The target is an ABM domain-containing protein from Bacillales. Its site is a mostly helical surface beside a strand, where tryptophans and methionines lie among histidines and charged residues.

Target sequence: MSETNFAIALYRPNPGKENELRAIVKEHEPALRQEGLITEHPLTRLEGADGTIIEMFEWKSAEAMHQAHKSPVIWPIWERMMAVAEMANLASLQEANQPFPNFKRLEL

Starting binder, an 89-residue minibinder: MSEELRRKVEELKKEILETIKESGVFSEEQVEEVEKLIDEVVEKFVKQGKSRSFILMFLYFALSDAKNFVKAENPEAFIELLRDFRERQ

Every structure here, and every gain, loss or lack of change, is computed rather than measured. Each trial mutates the binder, beginning from the best design so far, and a mutation is carried forward only where stated.

## Trial 1: position 61

Is phenylalanine 61 to histidine good or bad for binding? In the binder's third helix, Phe61 rests against target His69, Trp75, Trp78 and Met87.

Prediction: Neither good nor bad. Histidine keeps His69 and Trp78 and adds a hydrogen bond to His69, which may offset the lost hydrophobic contacts.

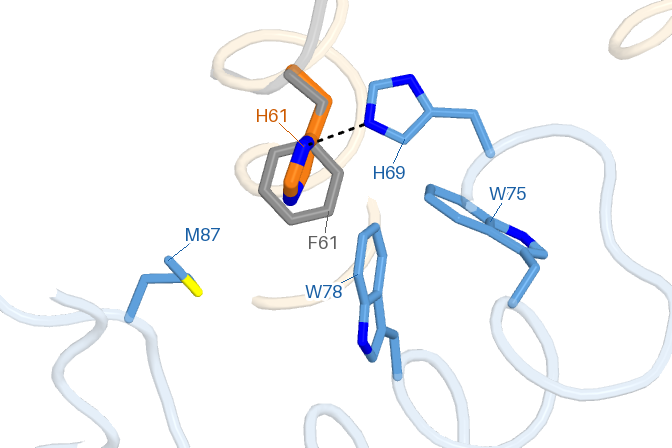
Phenylalanine 61 (gray) to histidine (orange), with target His69, Trp75, Trp78 and Met87 in blue. Throughout, dashed lines are the polar contacts of just the one model drawn; a bond that most other predictions lack is treated as absent in the text.

## Trial 2: position 53

How does serine 53 to valine affect binding strength? Ser53, in helix 3, touches target Met82 and Glu86 and hydrogen-bonds to the backbone of Ala85.

Prediction: Computed binding strength falls sharply. The binder cannot be placed reliably on the target, perhaps because a branched side chain is too bulky here.

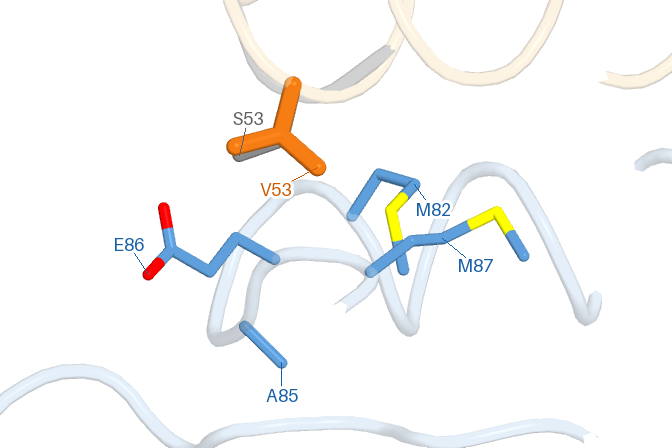
Serine 53 to valine, overlaid on the earlier design's pose, with target Met82, Ala85, Glu86 and Met87.

## Trial 3: position 88

How does arginine 88 to tyrosine compare with the best design so far? Arg88, in helix 4, lies against target Trp75 and hydrogen-bonds to the His69 backbone.

Prediction: The two match closely. Tyrosine keeps Trp75 but drops the hydrogen bond, and binder Leu81 leaves target Lys70, suggesting that neither lost contact is essential.

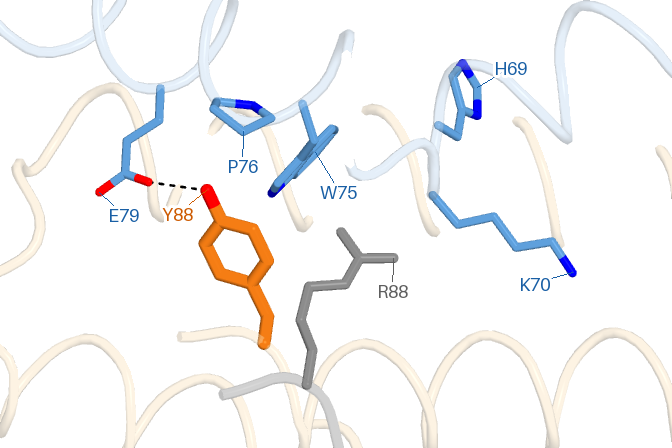
Arginine 88 to tyrosine, near target His69, Lys70 and Trp75.

## Trial 4: position 57

Is methionine 57 to glutamate good or bad for binding? Met57, in helix 3, nestles among target Trp75, Trp78, Met82 and Met87.

Prediction: Very bad. No dependable bound arrangement emerges. Burying a charge in this hydrophobic patch is probably too costly.

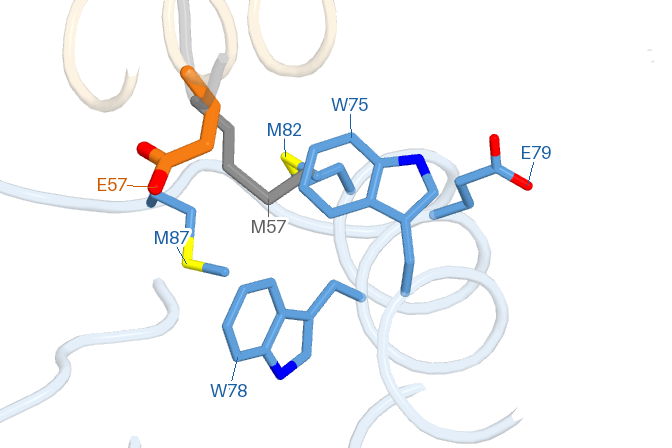
Methionine 57 to glutamate, near target Trp75, Trp78, Met82 and Met87.

## Trial 5: position 53

What does serine 53 to alanine do to binding strength? The serine meets target Met82 and Glu86 and hydrogen-bonds to the Ala85 backbone.

Prediction: Modelled strength is about the same. Alanine keeps Met82 and Glu86 without the hydrogen bond, and binder Tyr60 reaches target Met87. Given the valine result, small size seems to matter more than the hydroxyl.

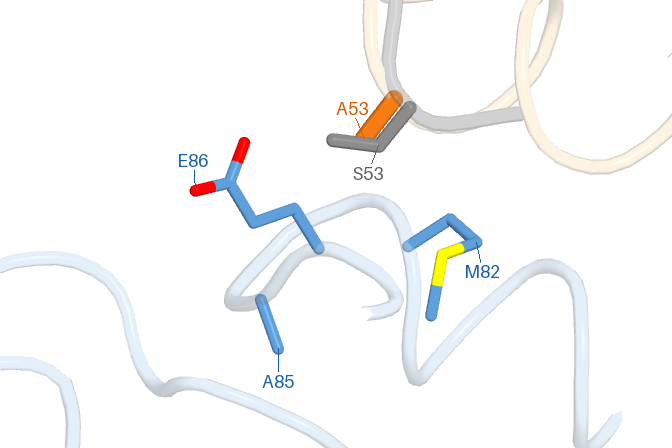
Serine 53 to alanine, with target Met82, Ala85 and Glu86.

## Trial 6: position 54

How does phenylalanine 54 to leucine fare against the best design so far? Phe54, in helix 3, contacts target Trp75 and Glu79.

Prediction: It does better and is carried forward. Leucine keeps both contacts and adds Met82, so it may fit better than a flat ring. Binder Asp84 also gains a salt bridge to target Lys70, and binder Arg88 shifts its hydrogen bond from the backbone of His69 to that of Lys70.

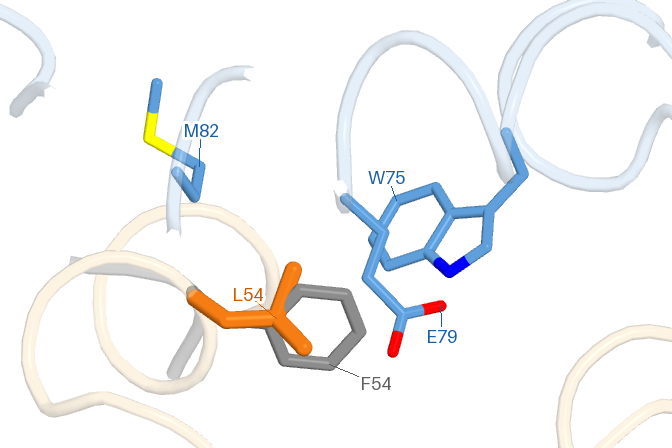
Phenylalanine 54 to leucine, with target Trp75, Glu79 and Met82.

## Trial 7: position 61

Is phenylalanine 61 to serine good or bad for binding? The ring currently touches target His69, Trp75 and Trp78.

Prediction: Bad. Serine reaches only His69. It may be too short for this spot, though the lost tryptophan contacts need not be the cause.

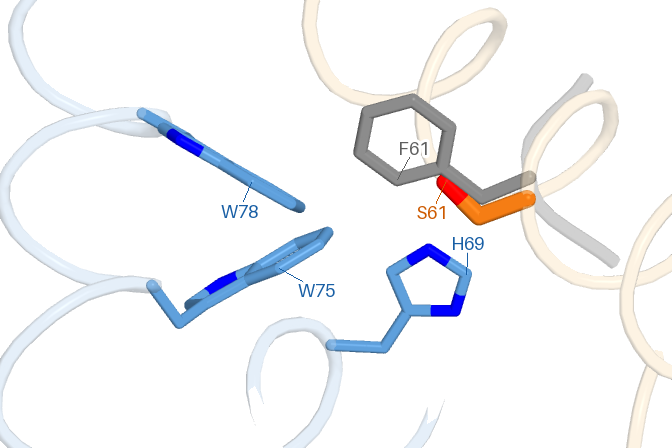
Phenylalanine 61 to serine, with target His69, Trp75 and Trp78.

## Trial 8: position 68

What is the impact of asparagine 68 to aspartate? Asn68, in helix 3, sits against target His66.

Prediction: Computed binding strength increases, and the mutation is carried forward. Aspartate adds a hydrogen bond to His66, while binder Asp65 gives up its own to that residue. The charged carboxylate is probably a better partner for this histidine than the amide.

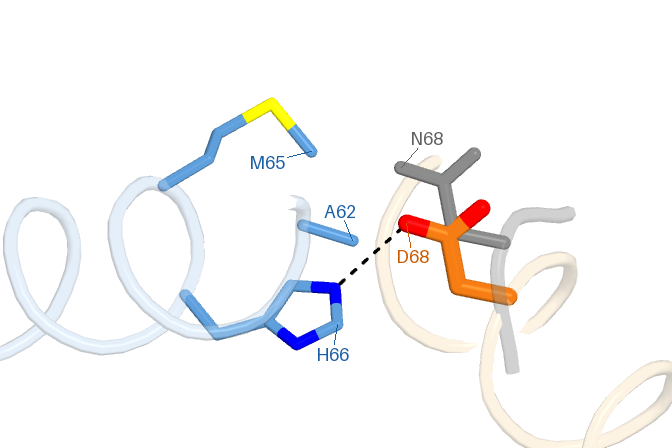
Asparagine 68 to aspartate, with target Ala62, Met65 and His66.

## Trial 9: position 50

How does lysine 50 to threonine compare with the best design so far? From a binder loop, Lys50 lies along target Glu79 and forms a salt bridge with it.

Prediction: It falls far short. Threonine makes no lasting target contact, probably because it lacks both the reach and the positive charge.

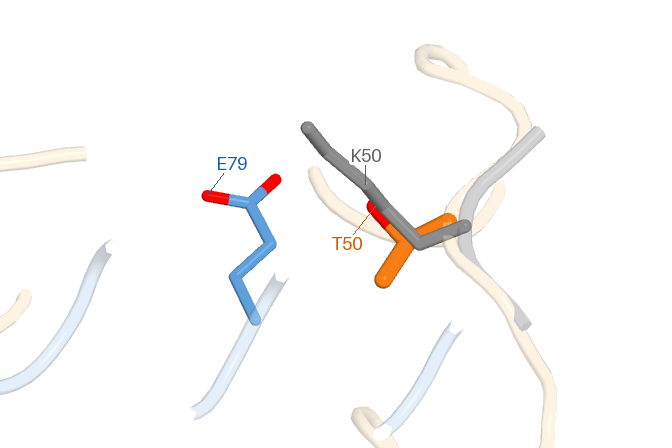
Lysine 50 to threonine, with target Glu79.

## Trial 10: position 81

Is leucine 81 to arginine good or bad for binding? Leu81, in helix 4, leans on target His66.

Prediction: Bad. Arginine still touches His66 and hydrogen-bonds to its backbone, and binder Asp65 regains its His66 bond. However, the new positive charge sits near target Lys70, which loses its salt bridge to binder Asp84. Repulsion may outweigh the gains.

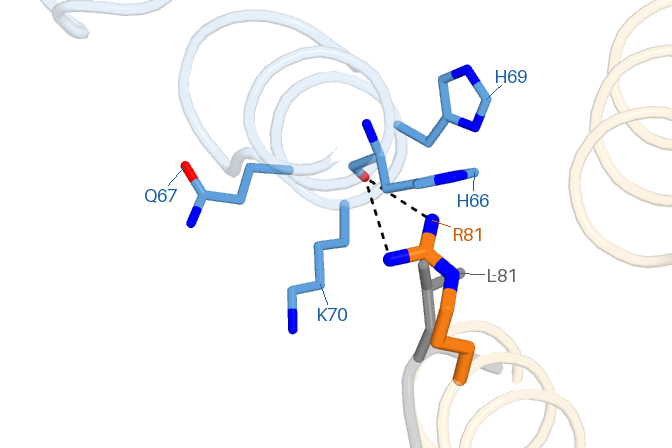
Leucine 81 to arginine, with target His66, Gln67, His69 and Lys70.

## Trial 11: position 73

How does glutamate 73 to glycine affect binding strength? Glu73 sits in a binder loop with no persistent target contact.

Prediction: Modelled strength is essentially unaffected, likely because glycine also stays off the interface. Elsewhere, binder Asp84 loses its salt bridge, while Asp65 gains a hydrogen bond to target His66 and binder Arg88 engages target His69 and Trp75.

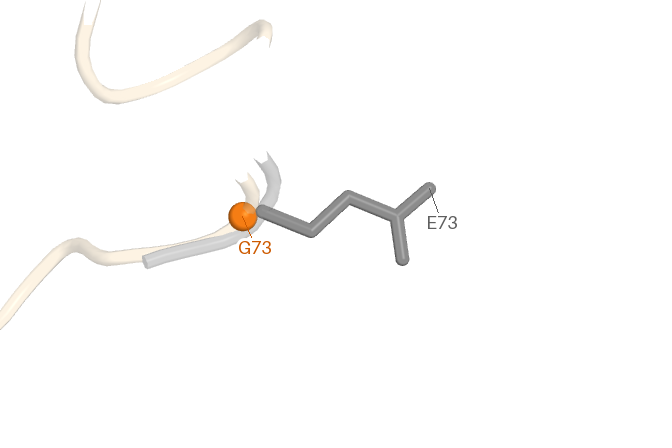
Glutamate 73 to glycine, with no target residue close enough to draw.

## Trial 12: position 51

How does serine 51 to tryptophan measure up to the best design so far? Ser51, in a binder loop, hydrogen-bonds to the backbone of target Met82.

Prediction: It falls short. Tryptophan rests on Met82 and Ala83, and binder Ser53 takes over the backbone bond. Binder Arg88 gains contact with target Trp75, but the Asp84 salt bridge is lost. The loop may suit a small polar residue better.

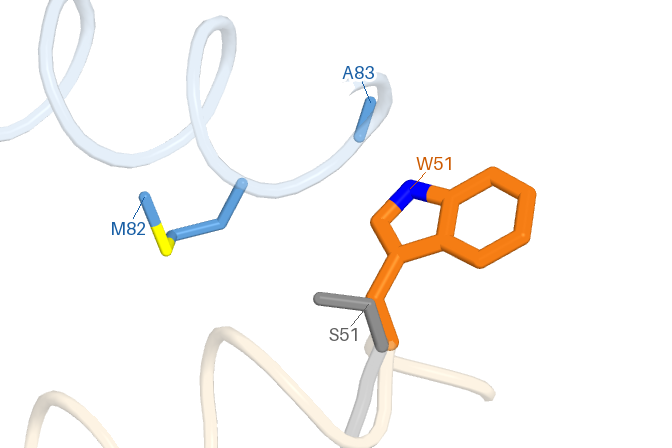
Serine 51 to tryptophan, with target Met82 and Ala83.

## Trial 13: position 69

Is phenylalanine 69 to glutamate good or bad for binding? Binder Phe69, in helix 3, presses against target His66.

Prediction: Very bad. Glutamate finds no stable target partner, binder Met57 loses target Met87, and binder Asp84 loses its salt bridge. The ring may help seat the wider interface.

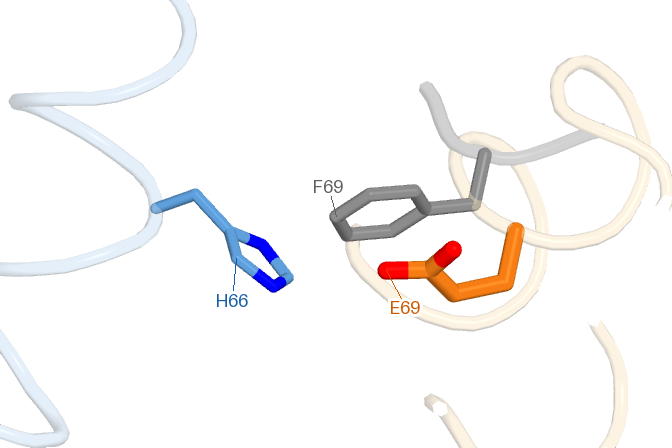
Phenylalanine 69 to glutamate, with target His66.

## Trial 14: position 85

What does phenylalanine 85 to isoleucine do to binding strength? Phe85, in helix 4, touches target Lys70 and Trp75.

Prediction: Expected strength hardly changes. Isoleucine retains only Lys70, so contact with Trp75 from this position appears dispensable.

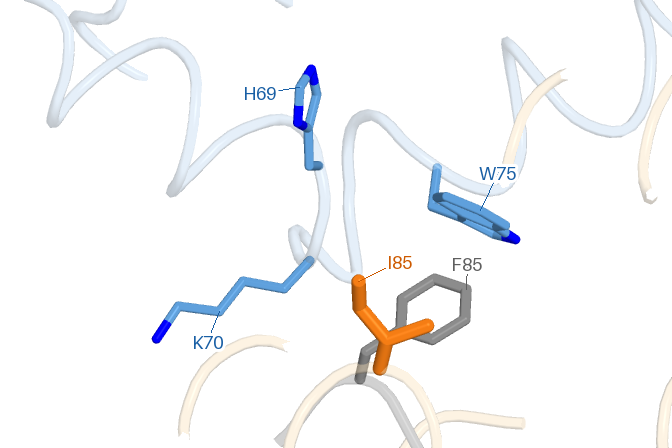
Phenylalanine 85 to isoleucine, with target His69, Lys70 and Trp75.

## Trial 15: position 65

How does aspartate 65 to lysine compare with the best design so far? Binder Asp65, in helix 3, touches target His66 and hydrogen-bonds to His69.

Prediction: It does far worse, and the binder's placement becomes uncertain. A long, positive side chain probably cannot replace a short hydrogen-bond acceptor beside these histidines.

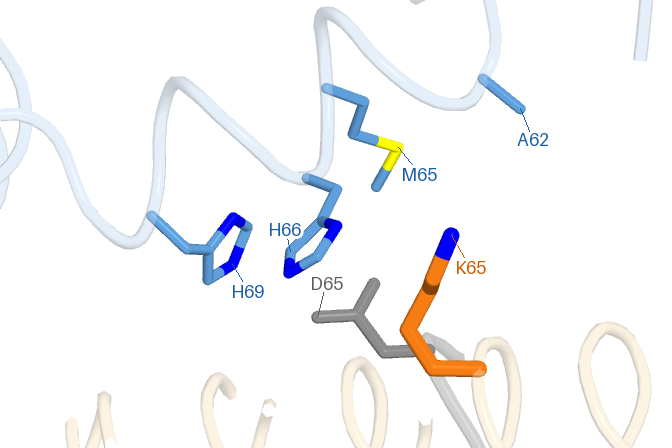
Aspartate 65 to lysine, with target Ala62, Met65, His66 and His69.

## Trial 16: position 58

Is phenylalanine 58 to tryptophan good or bad for binding? Phe58, in helix 3, only grazes target Trp75.

Prediction: Neither. The larger ring makes fuller contact with Trp75 without a clear benefit, perhaps because this position is peripheral.

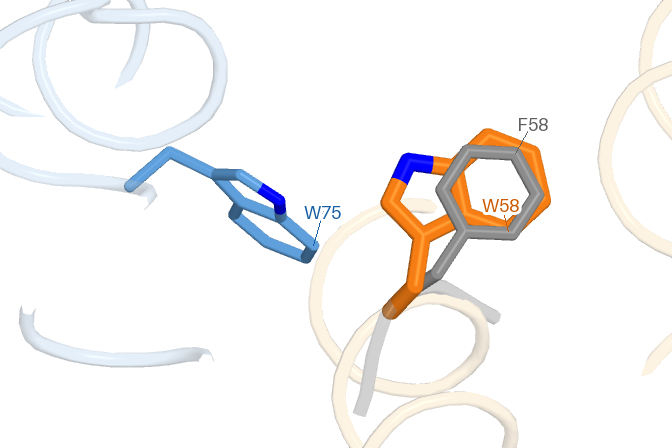
Phenylalanine 58 to tryptophan, with target Trp75.

## Trial 17: position 81

What is the impact of leucine 81 to alanine? The leucine rests against target His66.

Prediction: Computed binding strength drops steeply. Alanine merely brushes target Lys70. Binder Phe61, Phe69 and Asp84 lose their contacts with target Trp75, His66 and Lys70 respectively, although binder Asp65 regains its His66 bond. Together with the arginine result, this suggests a need for uncharged bulk.

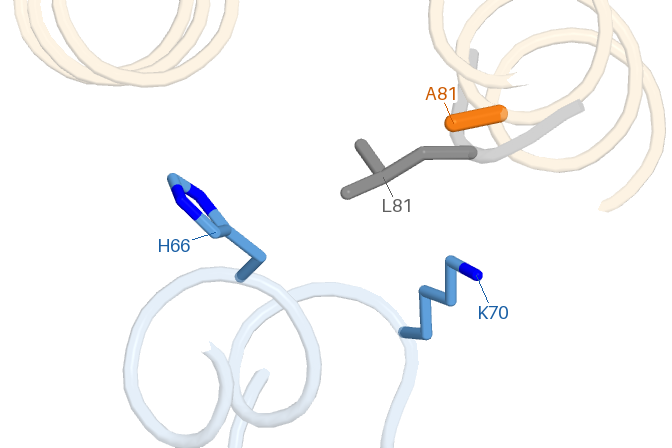
Leucine 81 to alanine, with target His66 and Lys70.

## Trial 18: position 54

How does leucine 54 to phenylalanine fare against the best design so far? Leu54 contacts target Trp75, Glu79 and Met82.

Prediction: It falls far behind. The restored ring loses Met82, and binder Asp84 loses its salt bridge to target Lys70, again suggesting that leucine fits better.

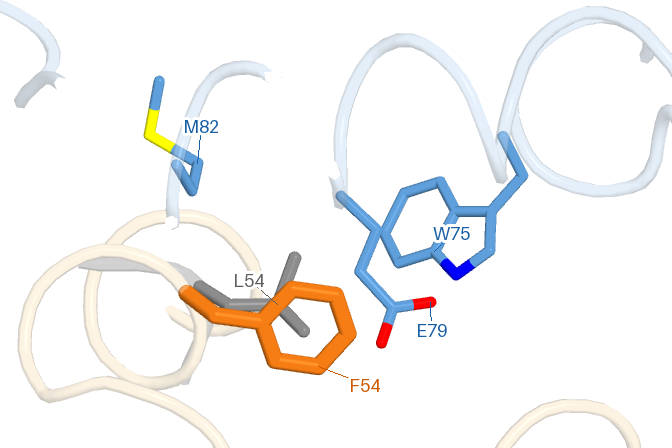
Leucine 54 to phenylalanine, with target Trp75, Glu79 and Met82.

## Trial 19: position 61

Is phenylalanine 61 to asparagine good or bad for binding? Phe61 lies against target His69, Trp75 and Trp78.

Prediction: Good, and the mutation is carried forward. Asparagine touches only His69, just as serine does, so the contacts do not explain their opposite outcomes.

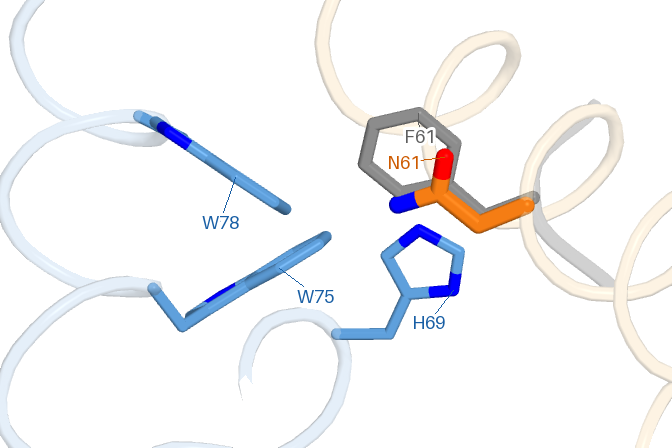
Phenylalanine 61 to asparagine, with target His69, Trp75 and Trp78.

## What the predictions favor

The best design overall combines phenylalanine 54 to leucine, asparagine 68 to aspartate and phenylalanine 61 to asparagine. It is predicted to be far better than the start, with a confidently modelled interface.

Final sequence: MSEELRRKVEELKKEILETIKESGVFSEEQVEEVEKLIDEVVEKFVKQGKSRSLILMFLYNALSDAKDFVKAENPEAFIELLRDFRERQ

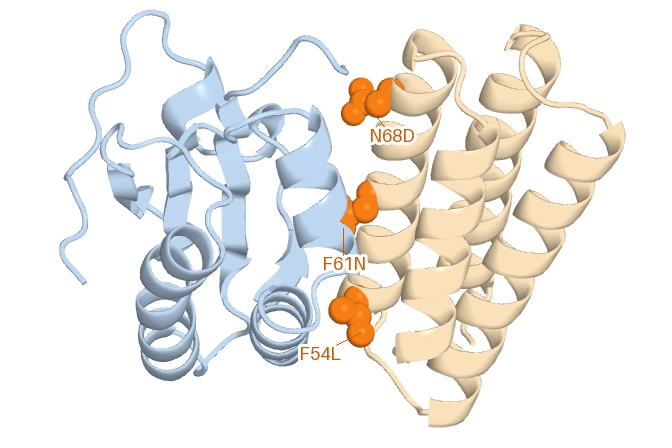
The final complex, with the target pale blue, the binder pale orange and the mutated side chains as orange spheres.

Against the target's patch around Trp75 and Met82, the predictions favor nonpolar side chains: leucine at binder position 54 and methionine at 57. Nearby, they favor lysine at 50 to pair with target Glu79, serine at 51 to bond to the target backbone, and a small serine or alanine at 53.

Around target His66 and His69, they favor aspartates at binder positions 65 and 68 and asparagine at 61, supported by hydrophobic Phe69 and Leu81. Binder Asp84 pairs with target Lys70 but is not tested directly. Binder positions 58, 73, 85 and 88 each tolerate the one replacement tried.

The predictions argue against glutamate at 57 or 69, positive charge at 65 or 81, larger side chains at 51 or 53, and phenylalanine at 54. They also disfavor trimming position 50 to threonine, 61 to serine or 81 to alanine.